The target is fatty acid binding protein 1-B.1 from Danio.

Target sequence: MPFSGKFELEKYEGWEEFMTAIGHQELLKKANDGKTQFEIQENGNDYCLTTRSGGKVLNNSFTIGQDTEIQMLSGDKVKTVVHKDGQKLKAALGNITLTWELLDENTLLITLSTADNVAYKRFSKRVA

Starting binder sequence: SEEEEAEEFRRLLKALLRDLIEWAEWLMENSKDRKRYERIKKLLEELYERVEKAKDEDEINDIYWEAGEIISEPYFMDMPALRRFLAWRARRRQ

Predicted starting complex, target first:
């Protein structure tokens, strides 16, 4: 299954829990407009990932196994190495692990996890 | 009306951003990485200013999704720490 494609955020596990805990669950009604888009270009071991969220566009490029710097939408930059294990890309970002996994031909799962196994999960559906 | 819906969304998002800024401030004082959370606080303050100037619901929605991406950062979305902050804040508000 190729990583290359365009994906749109469909489901975001962890969002509802955070918003409820901080007391702003009313805004969950406004969040139904899943406009976050994720594009992947895969060429051998070279990857170009594009995230579009709101008015921001973020680009990250890396080669599997080679030192790189991943930039977050917040502007935070973290040095890492991205490894590939089957249909899963994995990067250690300090105390967290970021993974990209193709669950099937049309479903991209992006997971952030910590040593305590708390995971935030974004399920995105292929649109092209 | 569309204006009334946009004003309600603005009000709700400003209230969220104020709480997120306070959360970032708490993290600045209660974590090992003050500079990270100072940067996040500044981003949230910029979003707050943009919300006040937003012309319509689409602009407010864009800001909301940017806030969502900031919240998604694993350092900021530390649920055990968030619960400690909320308990601390609740005691001060009583």
């Amino acid at each position: 299954m190729p990583f290359s494609g365009k994906f749109e955020l469909e489901k975001y596990e962890g969002w509802e829990e955070f918003m409820t805990a901080i007391g702003h669950q009313e805004l969950l009604k406004k969040a139904n407009d899943g406009k976050t888009q994720f594009e992947i270009q895969e060429n051998g071991n070279d990857y170009c990932l594009t995230t579009r969220s709101g008015g921001k566009v973020l680009n990250n490029s890396f080669t599997i196994g080679q030192d790189t710097e991943i930039q977050m939408l917040s502007g935070d930059k973290v040095k890492t190495v991205v490894h590939k294990d089957g249909q899963k890309l994995k990067a250690a970002l300090g105390n967290i692990t970021l993974t990209w996994e193709l669950l099937d031909e049309n479903t991209l799962l992006i997971t952030l996890s910590t040593a305590d196994n708390v995971a935030y999960k974004r399920f995105s559906k292929r649109v092209a | 009306s569309e204006e009334e819906e946009a004003e309600e969304f603005r009000r709700l998002l400003k209230a969220l951003l104020r709480d997120l800024i306070e959360w970032a401030e708490w993290l600045m004082e209660n974590s090992k990485d003050r500079k990270r959370y100072e940067r996040i606080k500044k981003l949230l303050e910029e979003l707050y200013e943009r919300v006040e100037k937003a012309k319509d619901e689409d602009e407010i929605n864009d800001i909301y999704w940017e806030a969502g991406e900031i919240i998604s950062e694993p350092y900021f979305m530390d649920m055990p720490a968030l619960r400690r902050f909320l308990a601390w804040r609740a005691r001060r508000r009583q």

All structures and binding outcomes here are computed predictions, not measurements.

## Positions 61, 72 and 74

The first variant changes asparagine 61 to lysine, serine 72 to tyrosine and proline 74 to tryptophan. In the starting binder, Asn61 grazes the target's Asp33, Ser72 hydrogen-bonds to its Tyr12 and Arg122, and Pro74 rests on its Ile96 and Leu112. The combination appears inconsequential for predicted binding and is not retained. Tyr72 packs against the target's Leu112, Tyr120 and Arg122, while Trp74 finds no lasting partner, so gains and losses may cancel.

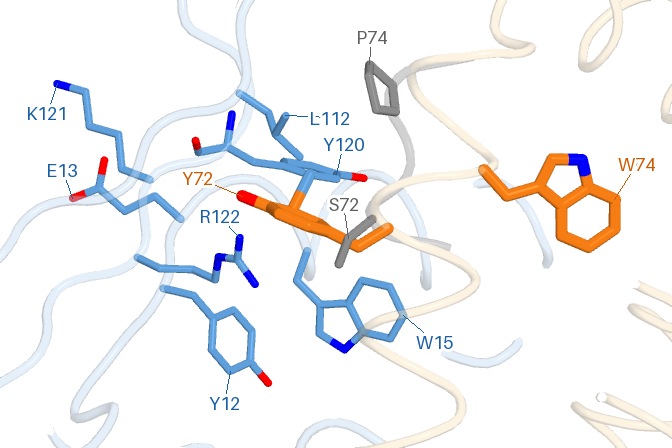
Serine 72 to tyrosine and proline 74 to tryptophan near target Tyr12, Leu112, Tyr120 and Arg122, with old side chains gray, new ones orange and target residues blue. Dashes in these pictures mark polar contacts in a single prediction; some don't hold up in repeat predictions, and the text doesn't count them.

## Positions 20, 61 and 75

Leucine 20 to glutamate accompanies asparagine 61 to glutamate and tyrosine 75 to asparagine. Leu20, in helix 1, touches the target's Phe18, Asn61 lies by its Asp33, and the loop residue Tyr75 hydrogen-bonds to its Leu93 backbone. Carrying these changes, the binder is predicted to bind far worse than the incumbent. No reliable pose emerges, perhaps because negative charges now face aromatic and acidic residues.

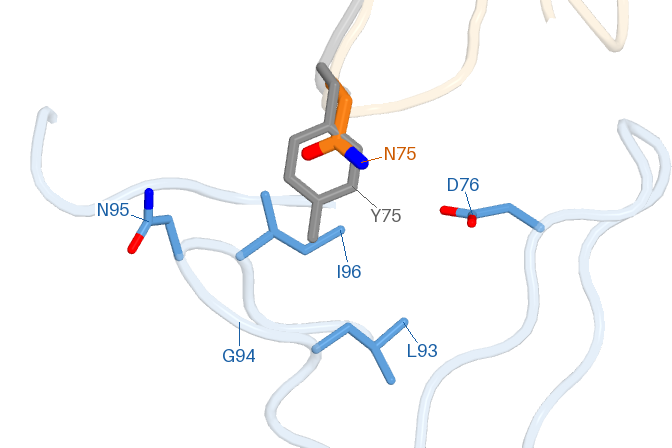
Tyrosine 75 to asparagine, overlaid on the incumbent's pose, near target Leu93, Asn95 and Ile96.

## Position 13

Leucine 13 to valine shortens a helix 1 residue that only brushes the target's Leu27. The binder should attach about as firmly in the model, and the incumbent stays. Valine makes the same marginal contact.

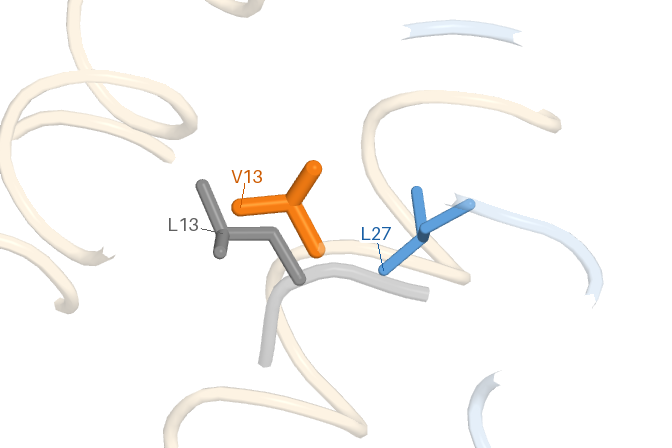
Leucine 13 to valine beside target Leu27.

## Positions 12, 36 and 69

This variant changes leucine 12 to methionine, arginine 36 to glutamate and glutamate 69 to arginine. Leu12 lies against the target's Glu26 and Leu27, while Arg36 and Glu69 form salt bridges with its Asp76 and Arg122, respectively. The changes leave a far weaker predicted binder. Met12 keeps its partners, but both bridges vanish and the pose shifts, plausibly because each reversal brings like charges together.

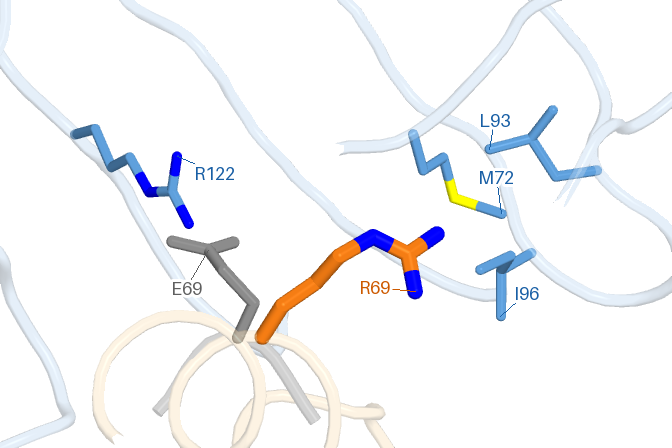
Glutamate 69 to arginine near target Leu93 and Arg122, with the old binder overlaid on the new pose.

## Position 36

Arginine 36 to lysine alters the helix 2 residue paired with the target's Asp76. It is expected to leave binding much as it is, and is not adopted. Lysine preserves the bridge, suggesting that either positive side chain serves.

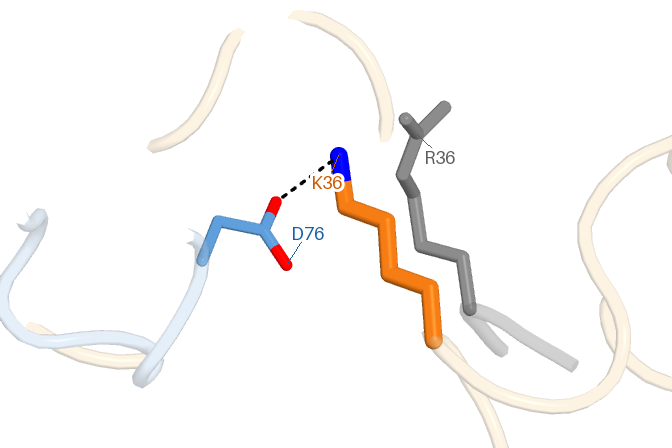
Arginine 36 to lysine beside target Asp76.

## Positions 16, 20 and 43

Leucine 16 to alanine joins leucine 20 to aspartate and leucine 43 to phenylalanine. Leu16 contacts the target's Met19, His24 and Leu27, Leu20 its Phe18, and Leu43 its Ser74. If these changes go ahead, the incumbent is predicted to remain by far the better binder. The variant has no dependable placement. Stripping nonpolar surface from helix 1 is a likely cause, though no change is isolated.

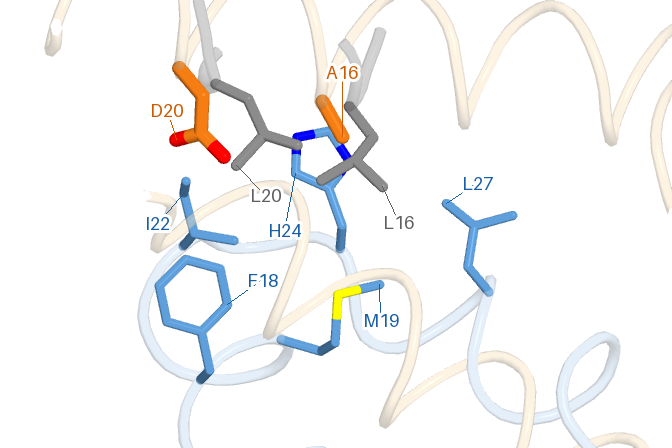
Leucine 16 to alanine and leucine 20 to aspartate, overlaid on the incumbent's pose, near target Phe18, Met19, His24 and Leu27.

## Position 82

Leucine 82 to glutamate replaces a helix 4 residue resting on the target's Phe18. The change appears neutral for computed binding and is set aside. Glu82 meets the target's Ala21 instead, possibly leaving its charge exposed to water.

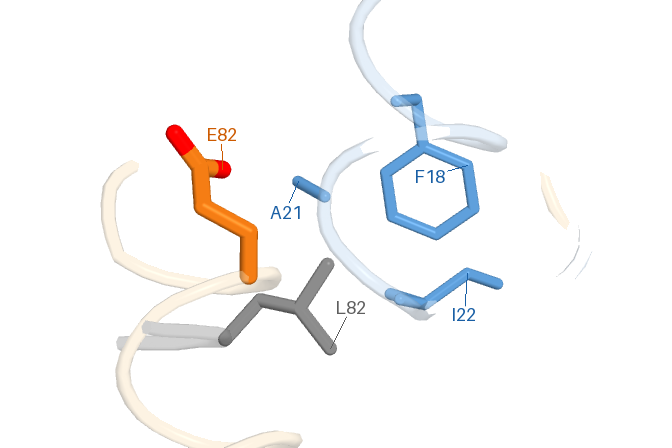
Leucine 82 to glutamate near target Phe18, Ala21 and Ile22.

## Position 75

Tyrosine 75 to tryptophan removes the hydroxyl of a residue hydrogen-bonded to the target's Leu93 backbone. The variant is predicted to bind like the incumbent, which stands. Trp75 leans on the target's Ile96, so the hydrogen bond seems replaceable.

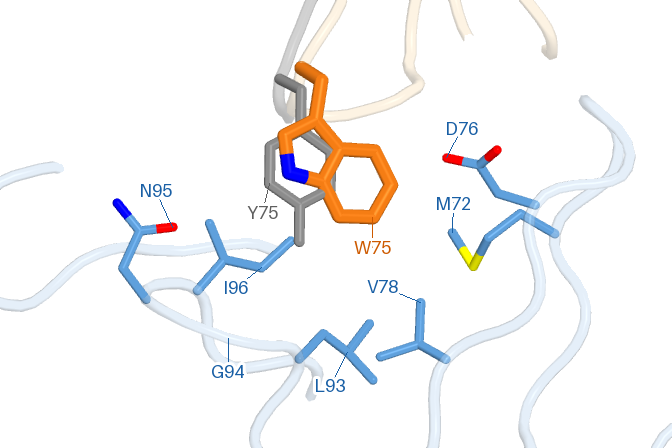
Tyrosine 75 to tryptophan near target Leu93 and Ile96.

## Position 68

Glycine 68 to histidine adds a side chain where helix 3 scarcely reaches the target's Tyr12 and Trp15. The binder is predicted to attach far more firmly, and this variant becomes the incumbent. His68 packs against the target's Trp15 and hydrogen-bonds to its Tyr120. The polar ring probably fills space that glycine leaves empty, and losing a glycine may also steady the helix.

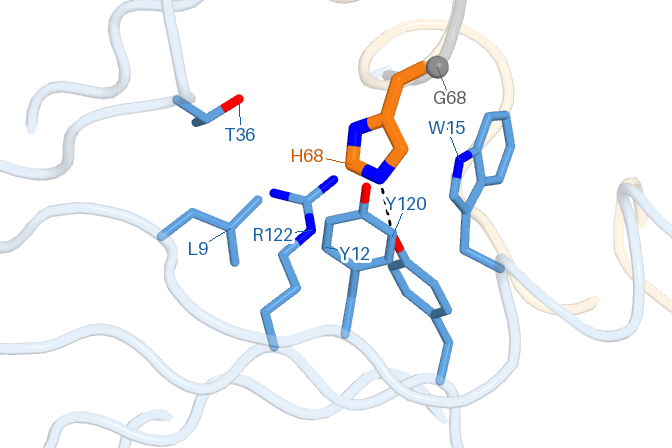
Glycine 68 to histidine among target Tyr12, Trp15 and Tyr120.

## Positions 5, 8 and 78

Glutamate 5 to arginine comes with glutamate 8 to phenylalanine and aspartate 78 to proline. In helix 1, Glu5 forms a salt bridge with the target's Lys30, and Glu8 touches that lysine near the target's Glu26. The loop residue Asp78 has no regular partner. The changes leave a weaker predicted binder. Phe8 contacts Glu26 and Pro78 stays unengaged, while Arg5 hardly reaches Lys30, so the lost charge pairing may be responsible.

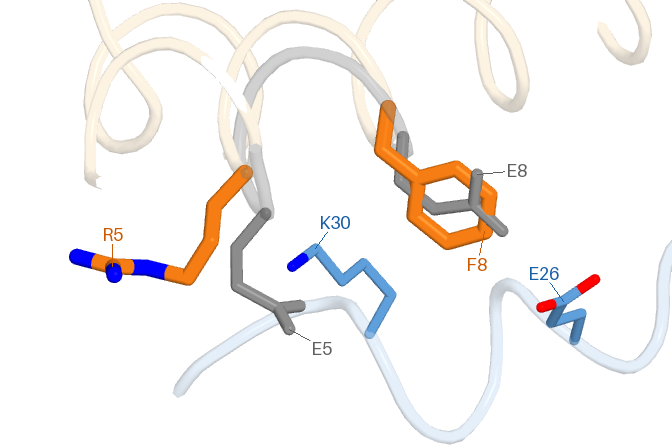
Glutamate 5 to arginine and glutamate 8 to phenylalanine near target Glu26 and Lys30.

## Positions 39, 69 and 75

Here the changes are arginine 39 to histidine, glutamate 69 to leucine and tyrosine 75 to phenylalanine. Arg39 pairs with the target's Asp76 and Glu69 with its Arg122, while Tyr75 now contacts its Asn95, Ile96 and Thr114. The set is expected to weaken binding. Leu69 packs on the target's Thr51, Ser53 and Leu73, His39 skims its Ser74, and Phe75 disengages. The added packing apparently cannot repay the lost polar contacts.

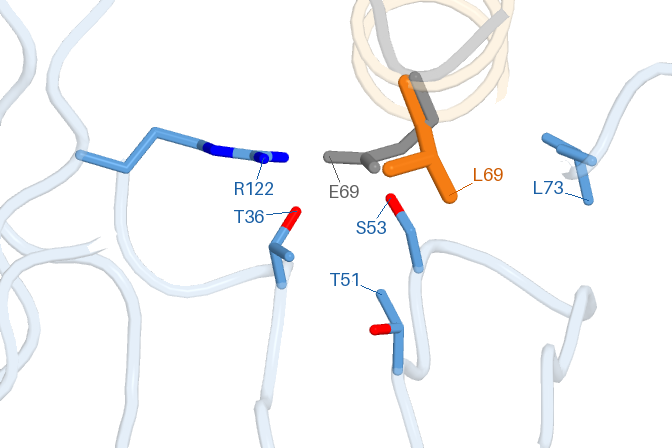
Glutamate 69 to leucine among target Thr51, Ser53, Leu73 and Arg122.

## Positions 20, 64 and 76

This variant combines leucine 20 to glutamine, tyrosine 64 to leucine and phenylalanine 76 to tyrosine. Leu20 and the loop residue Phe76 touch the target's Phe18, while Tyr64, in helix 3, hydrogen-bonds to its Trp15 and packs against Trp15 and Ala31. If the changes go ahead, the incumbent is predicted to stay the better binder. Leu64 keeps only Ala31, Gln20 makes glancing contacts, and Tyr76 moves to the target's Ala119. Thinner coverage of the target's aromatic residues may explain the decline.

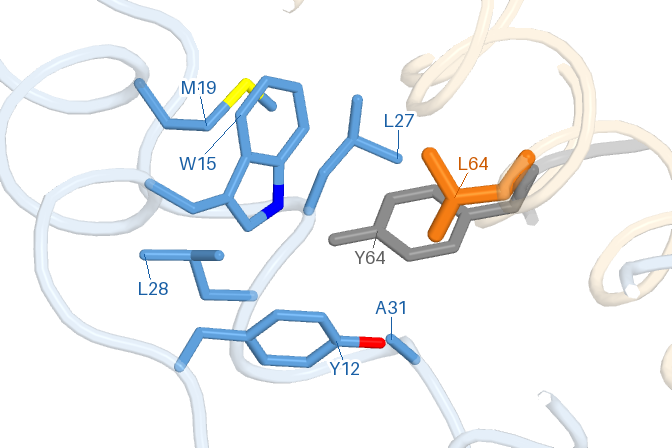
Tyrosine 64 to leucine near target Trp15, Leu27 and Ala31.

## Positions 57, 72 and 75

Glutamate 57 to tyrosine accompanies serine 72 to valine and tyrosine 75 to leucine. Glu57, in helix 3, now lacks a steady partner, Ser72 hydrogen-bonds to the target's Tyr120, and Tyr75 engages its Asn95, Ile96 and Thr114. Together the changes appear beneficial to predicted binding, and all pass into the new incumbent. Tyr57 packs on the target's Lys30 and hydrogen-bonds to its backbone, Val72 sits against its Trp15 and Tyr120, and Leu75 loses contact. A small nonpolar residue plausibly suits those rings, but the credit cannot be divided.

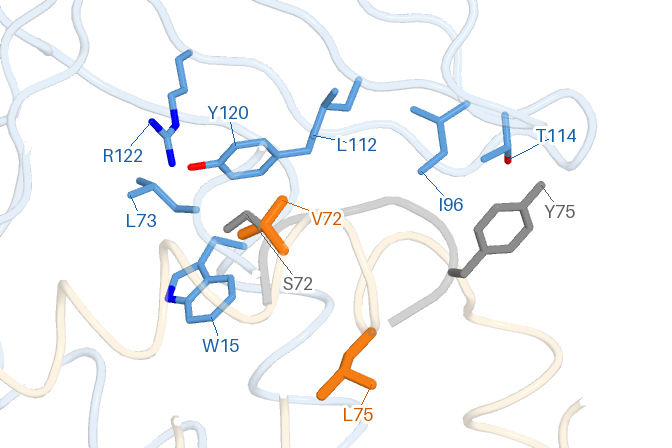
Serine 72 to valine and tyrosine 75 to leucine near target Trp15, Ile96 and Tyr120.

## Position 9

Phenylalanine 9 to lysine replaces a helix 1 ring lying on the target's Leu27, Lys30 and Ala31. Carrying it, the binder is predicted to bind worse than the incumbent. Lys9 gains hydrogen bonds to the target's Asn32 and Ala31 backbone, but probably covers this patch less well and brings positive charge near Lys30.

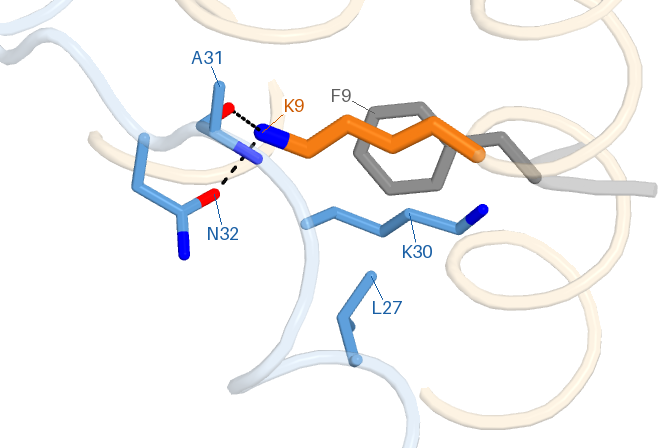
Phenylalanine 9 to lysine near target Leu27, Lys30, Ala31 and Asn32.

## Position 43

Leucine 43 to tyrosine enlarges a helix 2 residue that contacts the target's Ser74. The binder is modelled to attach less firmly. Tyr43 trades that packing for a hydrogen bond to the target's Lys56, which may be worth little in competition with water.

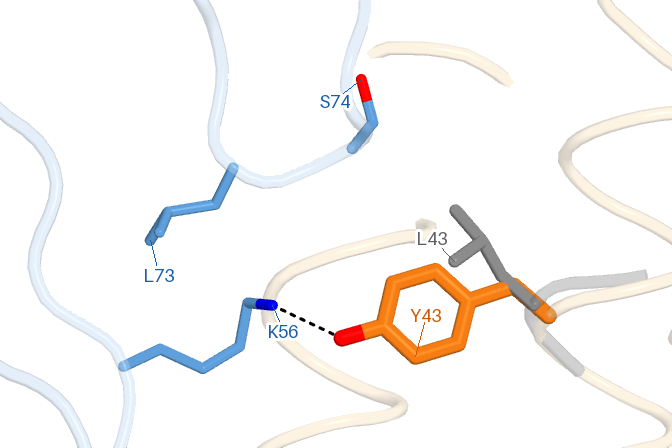
Leucine 43 to tyrosine near target Lys56 and Ser74.

## Positions 12, 57 and 69

Leucine 12 to methionine joins tyrosine 57 to aspartate and glutamate 69 to asparagine. Leu12 touches the target's Glu26, Leu27 and Lys30, Tyr57 engages its Lys30, and Glu69 pairs with its Arg122. The changes leave an about equally good predicted binder and are not kept. Met12 retains its contacts, Asp57 has none that persist, and Asn69 hydrogen-bonds to the target's Ser53 and Arg122. Barring compensation, neither the ring at 57 nor the charge at 69 seems essential.

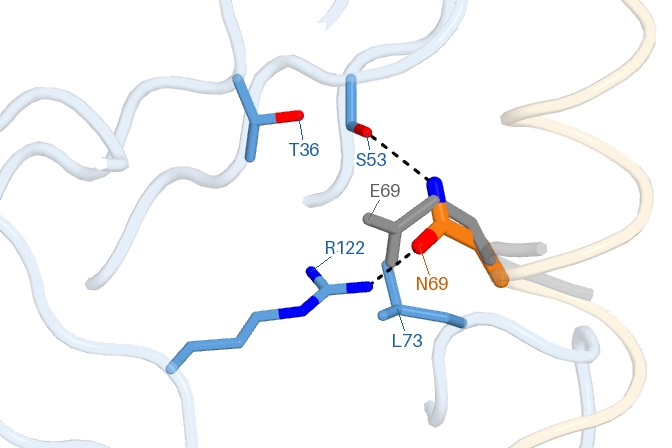
Glutamate 69 to asparagine near target Ser53, Leu73 and Arg122.

## What the target favors

The best design carries Tyr57, His68, Val72 and Leu75, and is predicted to bind far better than the starting binder.

Final sequence: SEEEEAEEFRRLLKALLRDLIEWAEWLMENSKDRKRYERIKKLLEELYERVEKAKDYDEINDIYWEAHEIIVEPLFMDMPALRRFLAWRARRRQ

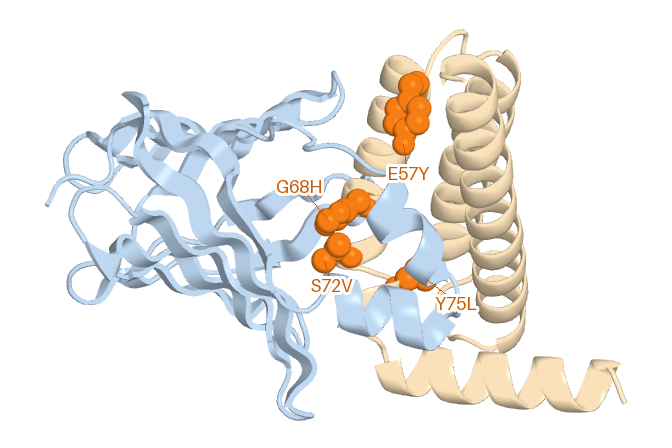
The final complex, with the target pale blue, the binder pale orange and side chains differing from the start as orange spheres.

The predictions favor close packing around the target's Trp15, Phe18 and Tyr120. Histidine at binder position 68 has the clearest support, while Tyr64, Val72 and Phe76 are supported only by combined changes. Helix 1 appears to need nonpolar residues at 9, 12 and 16 against the target's Leu27, and leucine is the safest choice at 20. Leucine also outperforms tyrosine at 43.

Around this core, the predictions favor positive residues at binder positions 36 and 39 for the target's Asp76, glutamate at 5 for its Lys30, and glutamate or asparagine at 69 for its Arg122. Binder positions 13, 57, 75 and 82 seem more tolerant. The changes to avoid are those that reverse complementary charges, put polar residues on helix 1's nonpolar face, or give up established packing for a peripheral hydrogen bond.